A protein surface that mixes greasy side chains with charges of both signs poses an awkward chemical problem: a binder has to cover the greasy parts without stranding polar groups or crowding like charges together. The bacterial OsmC-like protein offers such a site, spread over helices, loops and strands.

The target sequence is: MTELHLDLTIDKLSGPTKEHIKVNNYWAAVGLDRYHKNSKAEFEFNIDGISTKNIVTWDSKFPKVAMKEDKDIANHGGVALAWFVMSVIMDYKYVEQTEIGDGVDYRFSKTEPDDDDLNFLDEEYHFVEISGILEEKKSNTLVNRIKNKHEQINRGSKRDQSSSVVVTLFAKPTTVKEIHK

The starting minibinder has 65 residues, forming two helices joined by an aspartate-rich loop: QLSPATDAAINAAFSAYWEALKAIRARNGDDDDDDDDDDDDDDNPDRRRLSYYMNLLLAKLLDQQ

Folding the sequences together gives this model.
């Protein structure tokens, strides 16, 4: 079983700054530390129906007592795990934020953009809607969140583009990436 | 590992964030609900914008250390 540090995203993913990735990773660490000891957990990654397990480690040195708002932990921590999955596991090289109204949060590319190249059209990106859940409740389950995020993509302007939903459940822990049909 | 100056700046940033969040909640009449606490959906655009900019500010403060 491979052991992977969450901060590997810094080495693999371009677009955001190293510090932006690190801040998101600290929010993820707050969420993970609530349920898992020693800054380490066996993660289940379910990627387009294929389940794998990895030991994931993370840095807990920054987390502040002020990082306590559950919505921020779930949101920014969910972004951290999605960026990790798409870059470290799926080998995407580049990410940028999408436009308001697109129905998805980010768009990823397998290549870094060339400043002189006008080739990055919508069809060259993979669009990703991201979500996070700290722990499941009767009204807020992983299965339902994934379903609702697929429905969100269908309502947005990028519904006909290549896209996925990525949702992290911190308490388990698992990250599910599911291609949008 | 944070310098005292960076740590103080981060604490000040969080204090300002909480005051702004309190003001947003007061304008909207929001009640806390367990189901809403861990939902990362942004059905309030003011809260979404505030949270995004707070995250960028934290990144900038770490870059300056």
């Amino acid at each position: 079983m491979t052991e992977l540090h969450l901060d590997l995203t810094i080495d693999k993913l371009s677009g955001p700054t190293k510090e932006h990735i690190k801040v998101n990773n600290y929010w993820a660490a707050v969420g993970l530390d609530r349920y898992h000891k020693n800054s380490k957990a066996e993660f289940e990654f379910n990627i387009d129906g294929i389940s794998t397990k990895n030991i994931v480690t993370w840095d807990s040195k920054f987390p502040k007592v002020a990082m306590k708002e559950d919505k921020d932990i779930a949101n920014h921590g969910g972004v951290a795990l999605a960026w990790f999955v798409m870059s470290v596991i799926m080998d995407y090289k580049y990410v940028e934020q999408t436009e308001i109204g697109d129905g998805v949060d980010y768009r990823f590319s397998k290549t870094e953009p060339d400043d002189d190249d006008l080739n990055f059209l919508d069809e060259e990106y993979h669009f990703v809607e991201i979500s996070g859940i700290l722990e499941e409740k009767k009204s807020n389950t992983l299965v339902n969140r994934i379903k609702n995020k697929h429905e969100q993509i269908n309502r947005g302007s990028k519904r006909d583009q290549s896209s996925s939903v990525v949702v992290t459940l911190f308490a388990k822990p698992t990250t599910v990436k599911e291609i949008h049909k | 590992q944070l310098s005292p100056a960076t740590d103080a700046a981060i604490n000040a940033a969080f204090s300002a964030y909480w005051e702004a969040l309190k003001a947003i909640r007061a304008r909207n009449g929001d009640d806390d609900d367990d189901d809403d606490d861990d939902d990362d959906d942004d059905d309030n655009p003011d809260r979404r914008r505030l949270s995004y900019y707070m995250n960028l500010l934290l990144a900038k403060l770490l870059d300056q250390q």

Every effect described here is calculated at the interface of a predicted structure, and neither structures nor outcomes are measured. Each mutant is built on the running best and compared with it, and mutations are always in the binder.

What does alanine in place of Asp63, on the second helix, do? The mutant is predicted to bind better and becomes the running best. Aspartate holds its negative charge close to the target's Glu19. Alanine keeps the contact without the charge, which probably relieves a repulsion.

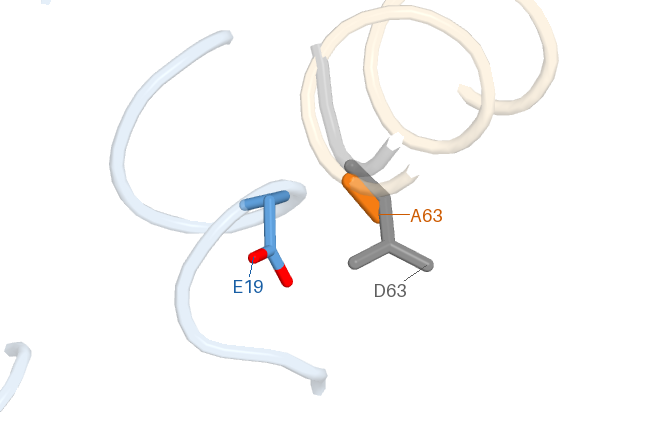
Alanine in place of Asp63 beside the target's Glu19, with the old side chain gray, the new one orange and target residues blue. The close-ups each come from a single predicted structure, whose polar contacts are dashed; the text follows the consensus of the predictions, so the two can differ.

How about glutamine in place of Arg47, on the same helix? The calculation disfavors it. Arginine lies against the target's Lys71 and forms a salt bridge with its Asp72. Glutamine, shorter and neutral, finds no lasting partner, which likely explains the drop.

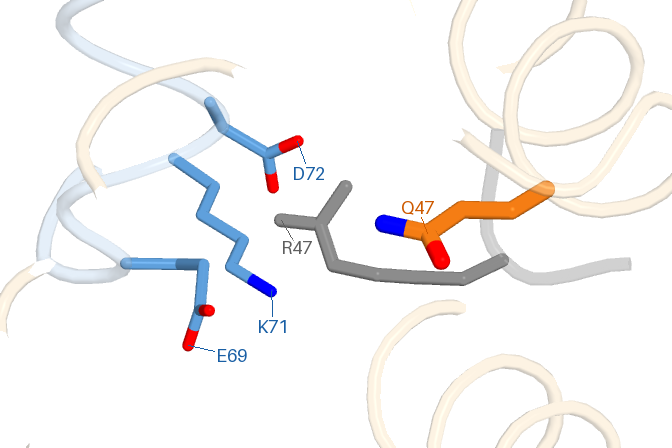
Glutamine in place of Arg47, with the target's Glu69, Lys71 and Asp72.

What happens with histidine in place of Leu62? It ranks far lower. Leucine rests against the target's Tyr26 and Phe62, and a polar ring may suit that aromatic patch poorly. The mutant cannot be placed reliably on the target, so this remains an inference.

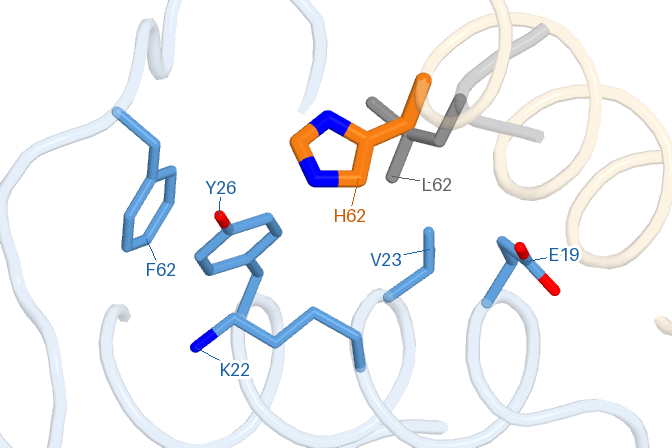
Histidine in place of Leu62, near the target's Val23, Tyr26 and Phe62.

On the first helix, how does tyrosine in place of Trp18 fare? It scores above the running best and is kept. Tryptophan leans on the target's Glu69, whereas tyrosine lies against the target's Lys68 and hydrogen-bonds to the backbone of its Ala66. An aromatic ring with a polar tip seems well suited to this exposed backbone.

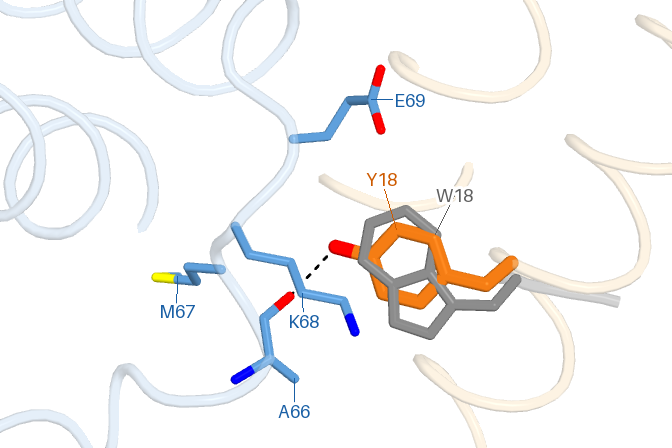
Tyrosine in place of Trp18, with the target's Ala66, Lys68 and Glu69.

What about tyrosine in place of Asp39, Asp41 and Ala59, together with leucine in place of Asp40? Predicted binding is far worse. The loop gives up a hydrogen bond to the target's Asn140 and a salt bridge to its Arg145. Tyr39 and Leu40 move to the target's Asn75 and Asp105, Tyr41 has no stable partner, and the binder shifts. Stripping charge from the loop may be costly, but no single mutation can be blamed.

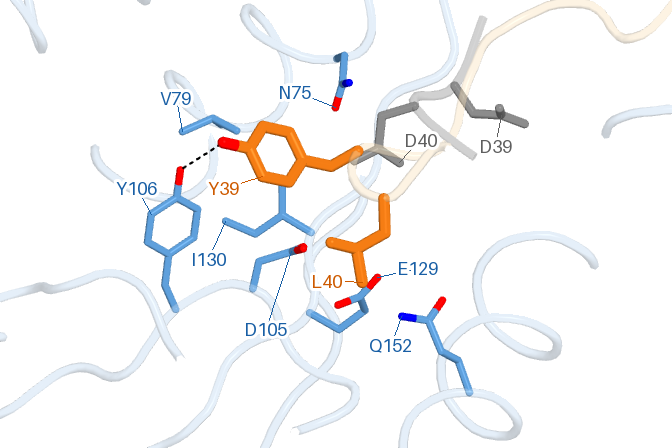
Leucine in place of Asp40 and tyrosine in place of Asp39 near the target's Asn75 and Asp105, with the old binder overlaid on the new pose.

And tyrosine in place of Arg47? This mutant ranks lower. Tyrosine hydrogen-bonds to the target's Asp72 and Asn75, but arginine's salt bridges to the target's Glu69 and Asp72 disappear, as do hydrogen bonds from the binder's Ser51 and Tyr52. In this setting the trade appears poor.

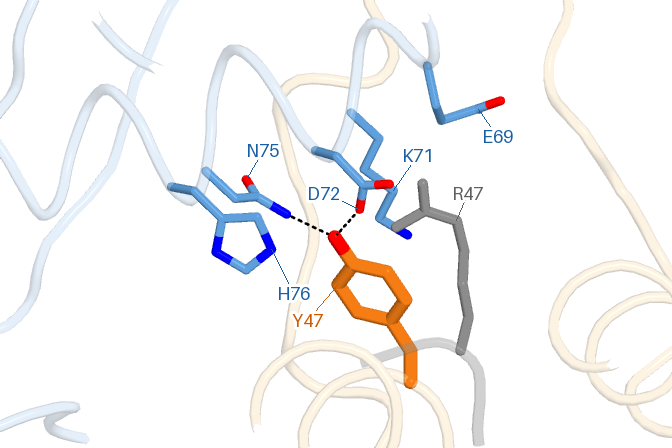
Tyrosine in place of Arg47, with the target's Glu69, Asp72 and Asn75.

What comes of leucine in place of Tyr18, glycine in place of Asp36, histidine in place of Asn55 and methionine in place of Leu62? The calculation strongly disfavors the set and finds no dependable binding arrangement. Tyr18 had bonded to the target's backbone, and Asn55 to the target's Asn24, Trp27 and His76, while the other two only grazed the surface. Disturbing those bonds is a plausible cause, though unproven.

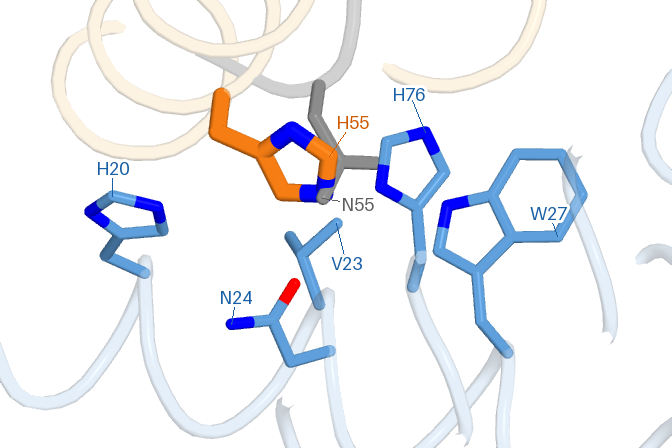
Histidine in place of Asn55, with the target's Asn24, Trp27 and His76.

Does isoleucine in place of Ala59 matter? The ranking hardly moves. Isoleucine keeps alanine's contacts with the target's Glu19 and His20 and also reaches its Val23. The binder's Tyr52 loses hold of the target's Gln97, so gains and losses may cancel.

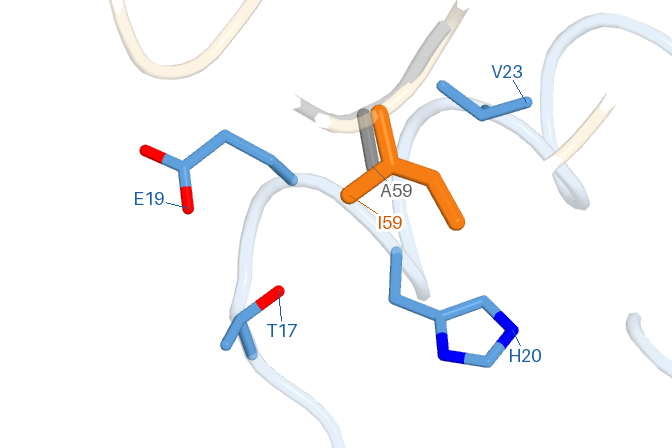
Isoleucine in place of Ala59, with the target's Glu19, His20 and Val23.

How do tyrosine in place of Leu2, glutamine in place of Asp41 and Tyr52, and methionine in place of Ser51 fare together? They score level with the running best. Tyr2 adds a hydrogen bond to the target's Lys64, and Met51 swaps serine's bonds to the target's Asp72 and His76 for nonpolar contact. Both glutamines do little, and the binder repositions with no net benefit.

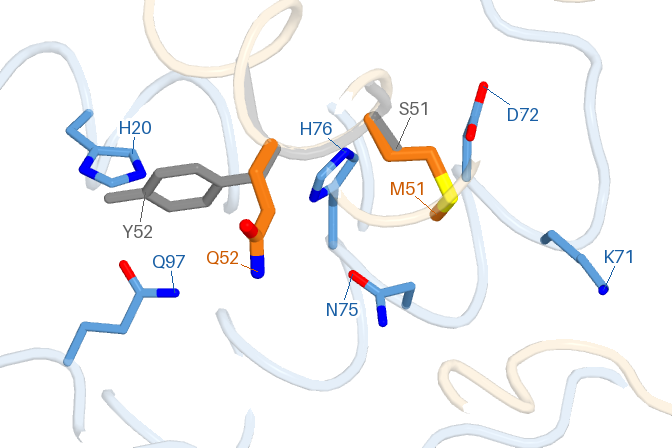
Methionine in place of Ser51 and glutamine in place of Tyr52, with the target's Asp72, His76 and Gln97.

What does glutamine in place of Asn55 change? Predicted binding stays about the same. The longer amide loses the hydrogen bond to the target's Asn24 but keeps those to its Trp27 and His76 and touches its Val23. Either amide seems to serve.

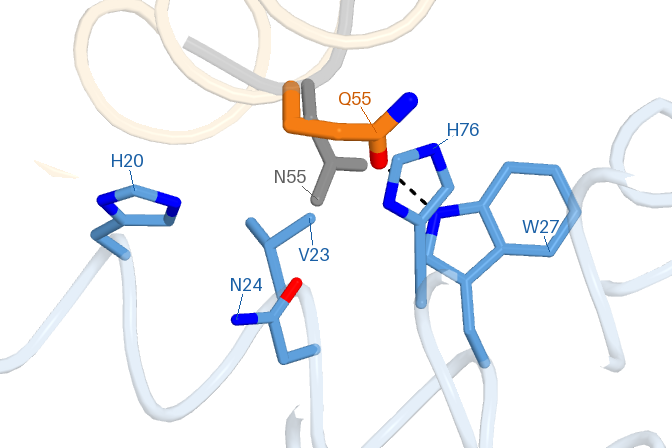
Glutamine in place of Asn55, with the target's Asn24, Trp27 and His76.

In the loop, what about isoleucine in place of Asp39? The calculation shows no clear preference. A hydrogen bond to the target's Asn140 gives way to contact with its Ala74, so this one charge looks dispensable.

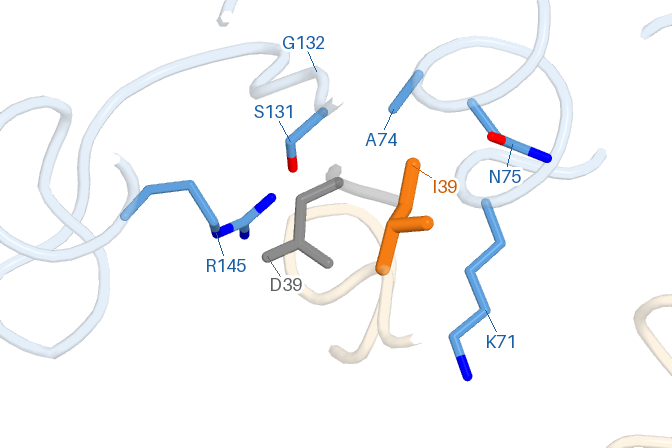
Isoleucine in place of Asp39 near the target's Ala74 and Arg145, with the old binder overlaid on the new pose.

How does tyrosine in place of Ala59 do alone? It ranks about even. Like isoleucine, it adds contact with the target's Val23 while the binder lets go of the target's Gln97. This mutation alone therefore does not account for the steep drop when it accompanied three loop mutations.

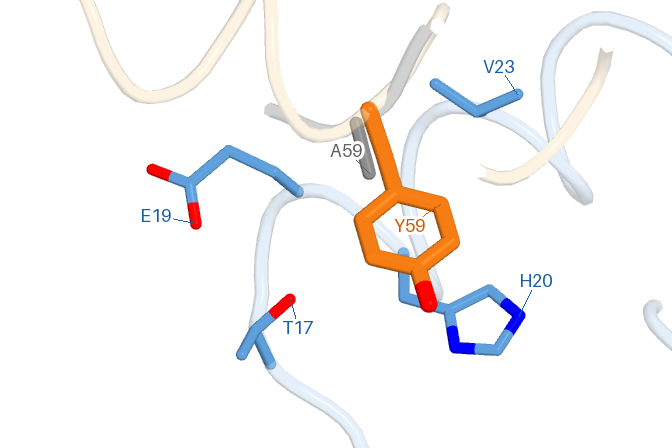
Tyrosine in place of Ala59, with the target's Glu19, His20 and Val23.

What follows from valine in place of Phe14, on the first helix? The mutant is predicted to bind worse. Phenylalanine spans the target's Trp27, Ala66 and Met67, but valine reaches only Ala66. The binder's Met54 now touches that tryptophan, apparently without making up for the lost ring.

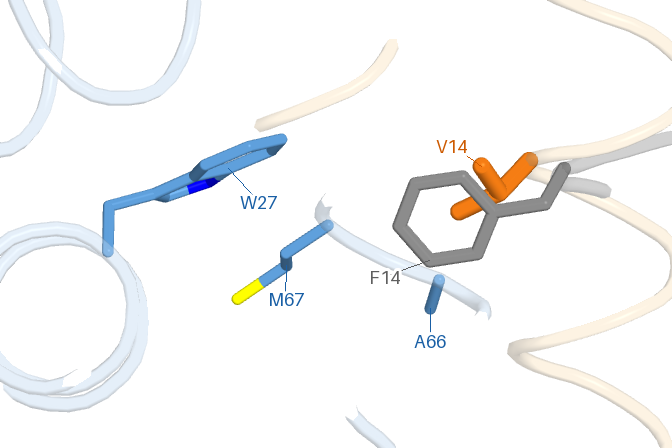
Valine in place of Phe14, with the target's Trp27, Ala66 and Met67.

What about alanine in place of Phe14, asparagine in place of Asp33, and tyrosine in place of both Arg47 and Met54? The calculation favors this mutant, and all four mutations are carried forward. Ala14 touches only the target's Ala66, but Tyr54, unlike the methionine it replaces, covers the target's Trp27 and bonds to the backbone of its Ala66. It may take over the job of the missing phenylalanine. Tyr47 lies against the target's Lys71 and bonds to both side chain and backbone of its Asp72, while position 33 stays off the interface. Tyr47 was disfavored alone, so context seems to matter, and credit belongs to the whole set.

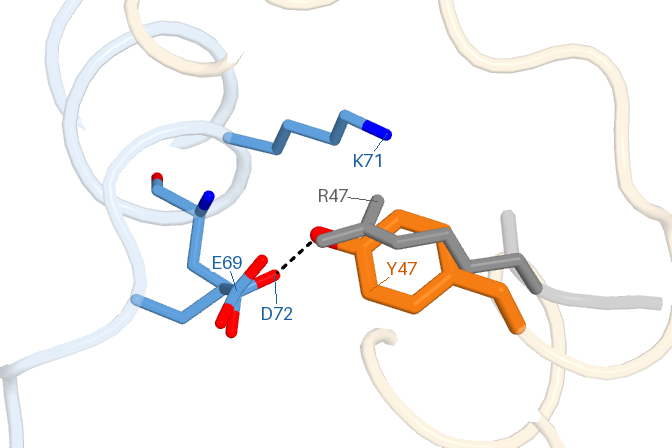
Tyrosine in place of Arg47, with the target's Glu69, Lys71 and Asp72.

What is the effect of arginine in place of Tyr17, leucine in place of Asp38, isoleucine in place of Asp40 and glutamine in place of Leu58? The mutant scores far below the running best. Arg17 gains a salt bridge with the target's Asp72, and Gln58 a hydrogen bond to its Trp27. However, position 38 loses its backbone pairing with the target's Leu134, and position 40 its bonds to the target's Ser131, Gly132 and Arg145. The binder shifts, and its Tyr18 loses its backbone partners. These losses together probably outweigh the gains.

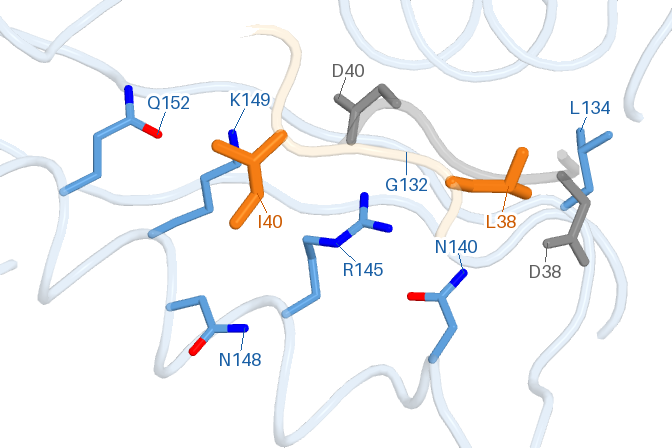
Leucine in place of Asp38 and isoleucine in place of Asp40 near the target's Gly132, Leu134 and Arg145, with the old binder overlaid on the new pose.

How does isoleucine in place of Ala59 fare in this background? Its rank is essentially unchanged. It again reaches the target's Val23, while the binder shifts and its loop trades contacts with the target's Asn140 and Arg145 for a salt bridge to its Lys71.

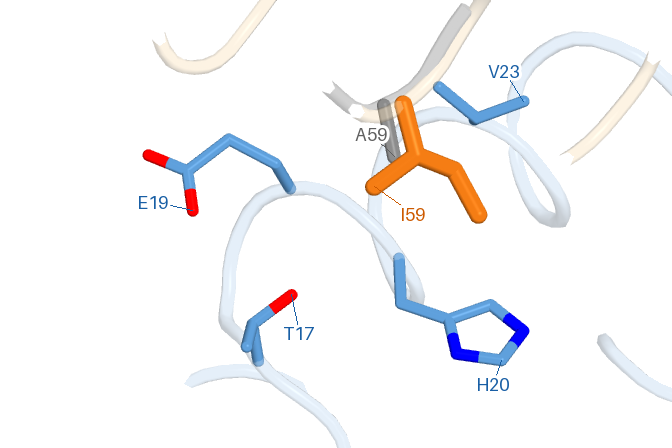
Isoleucine in place of Ala59, with the target's Glu19, His20 and Val23.

And proline in place of Asp31, tyrosine in place of Asp40, and methionine in place of Leu58 and Leu62? The calculation rates it about equal. Pro31 stays clear of the target. Tyr40 exchanges aspartate's polar bonds for contact with the target's Lys71 and Asn75, while the binder's Asp39 pairs with the target's Lys149. Met58 extends to the target's Trp27 and Met67, and Met62 stays on its Tyr26. Even Asp40 can apparently go, at least in this company.

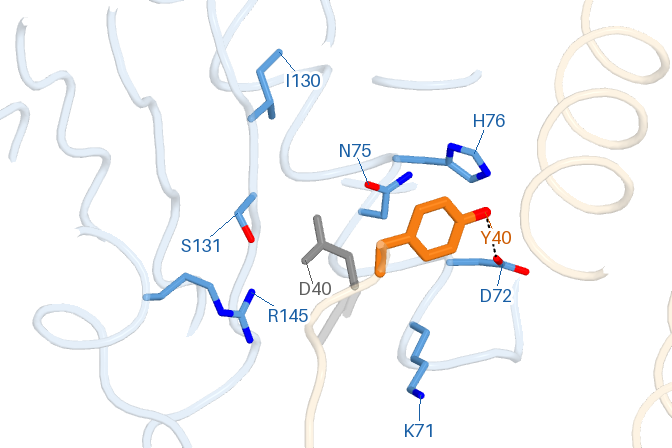
Tyrosine in place of Asp40, with the target's Lys71, Asn75, Ser131 and Arg145.

The best design overall ranks far above the start and has a confidently predicted interface. It carries Ala14, Tyr18, Asn33, Tyr47, Tyr54 and Ala63: QLSPATDAAINAAASAYYEALKAIRARNGDDDNDDDDDDDDDDNPDYRRLSYYYNLLLAKLLAQQ

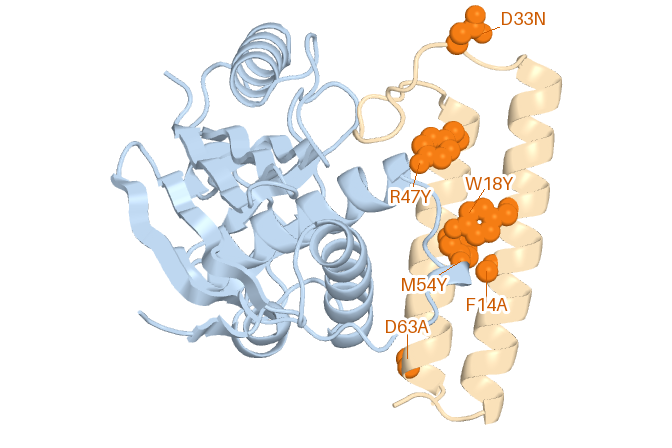
The final complex, with the target pale blue, the binder pale orange and side chains that differ from the start as orange spheres.

What does this target want? The predictions favor an aromatic ring over its Trp27, supplied from binder position 14 or 54, and tyrosine at 18 to bond with the backbone of its Ala66 and Lys68. They favor polar partners for its Asp72 and His76: Tyr17, Ser51, an amide at 55, and at 47 either arginine or, alongside Ala14 and Tyr54, tyrosine. Leucine or methionine suits positions 58 and 62 on the hydrophobic patch, and extra bulk at 59 brings no clear gain. A largely acidic loop complements the target's Lys71, Arg145 and Lys149, although individual aspartates can be replaced.

The calculations argue against a negative charge at binder position 63, histidine at 62, glutamine at 47, and shrinking Phe14 without supplying another ring. Replacing several of the aspartates from 38 to 41 with hydrophobic residues also looks risky, though that was only tried alongside other mutations.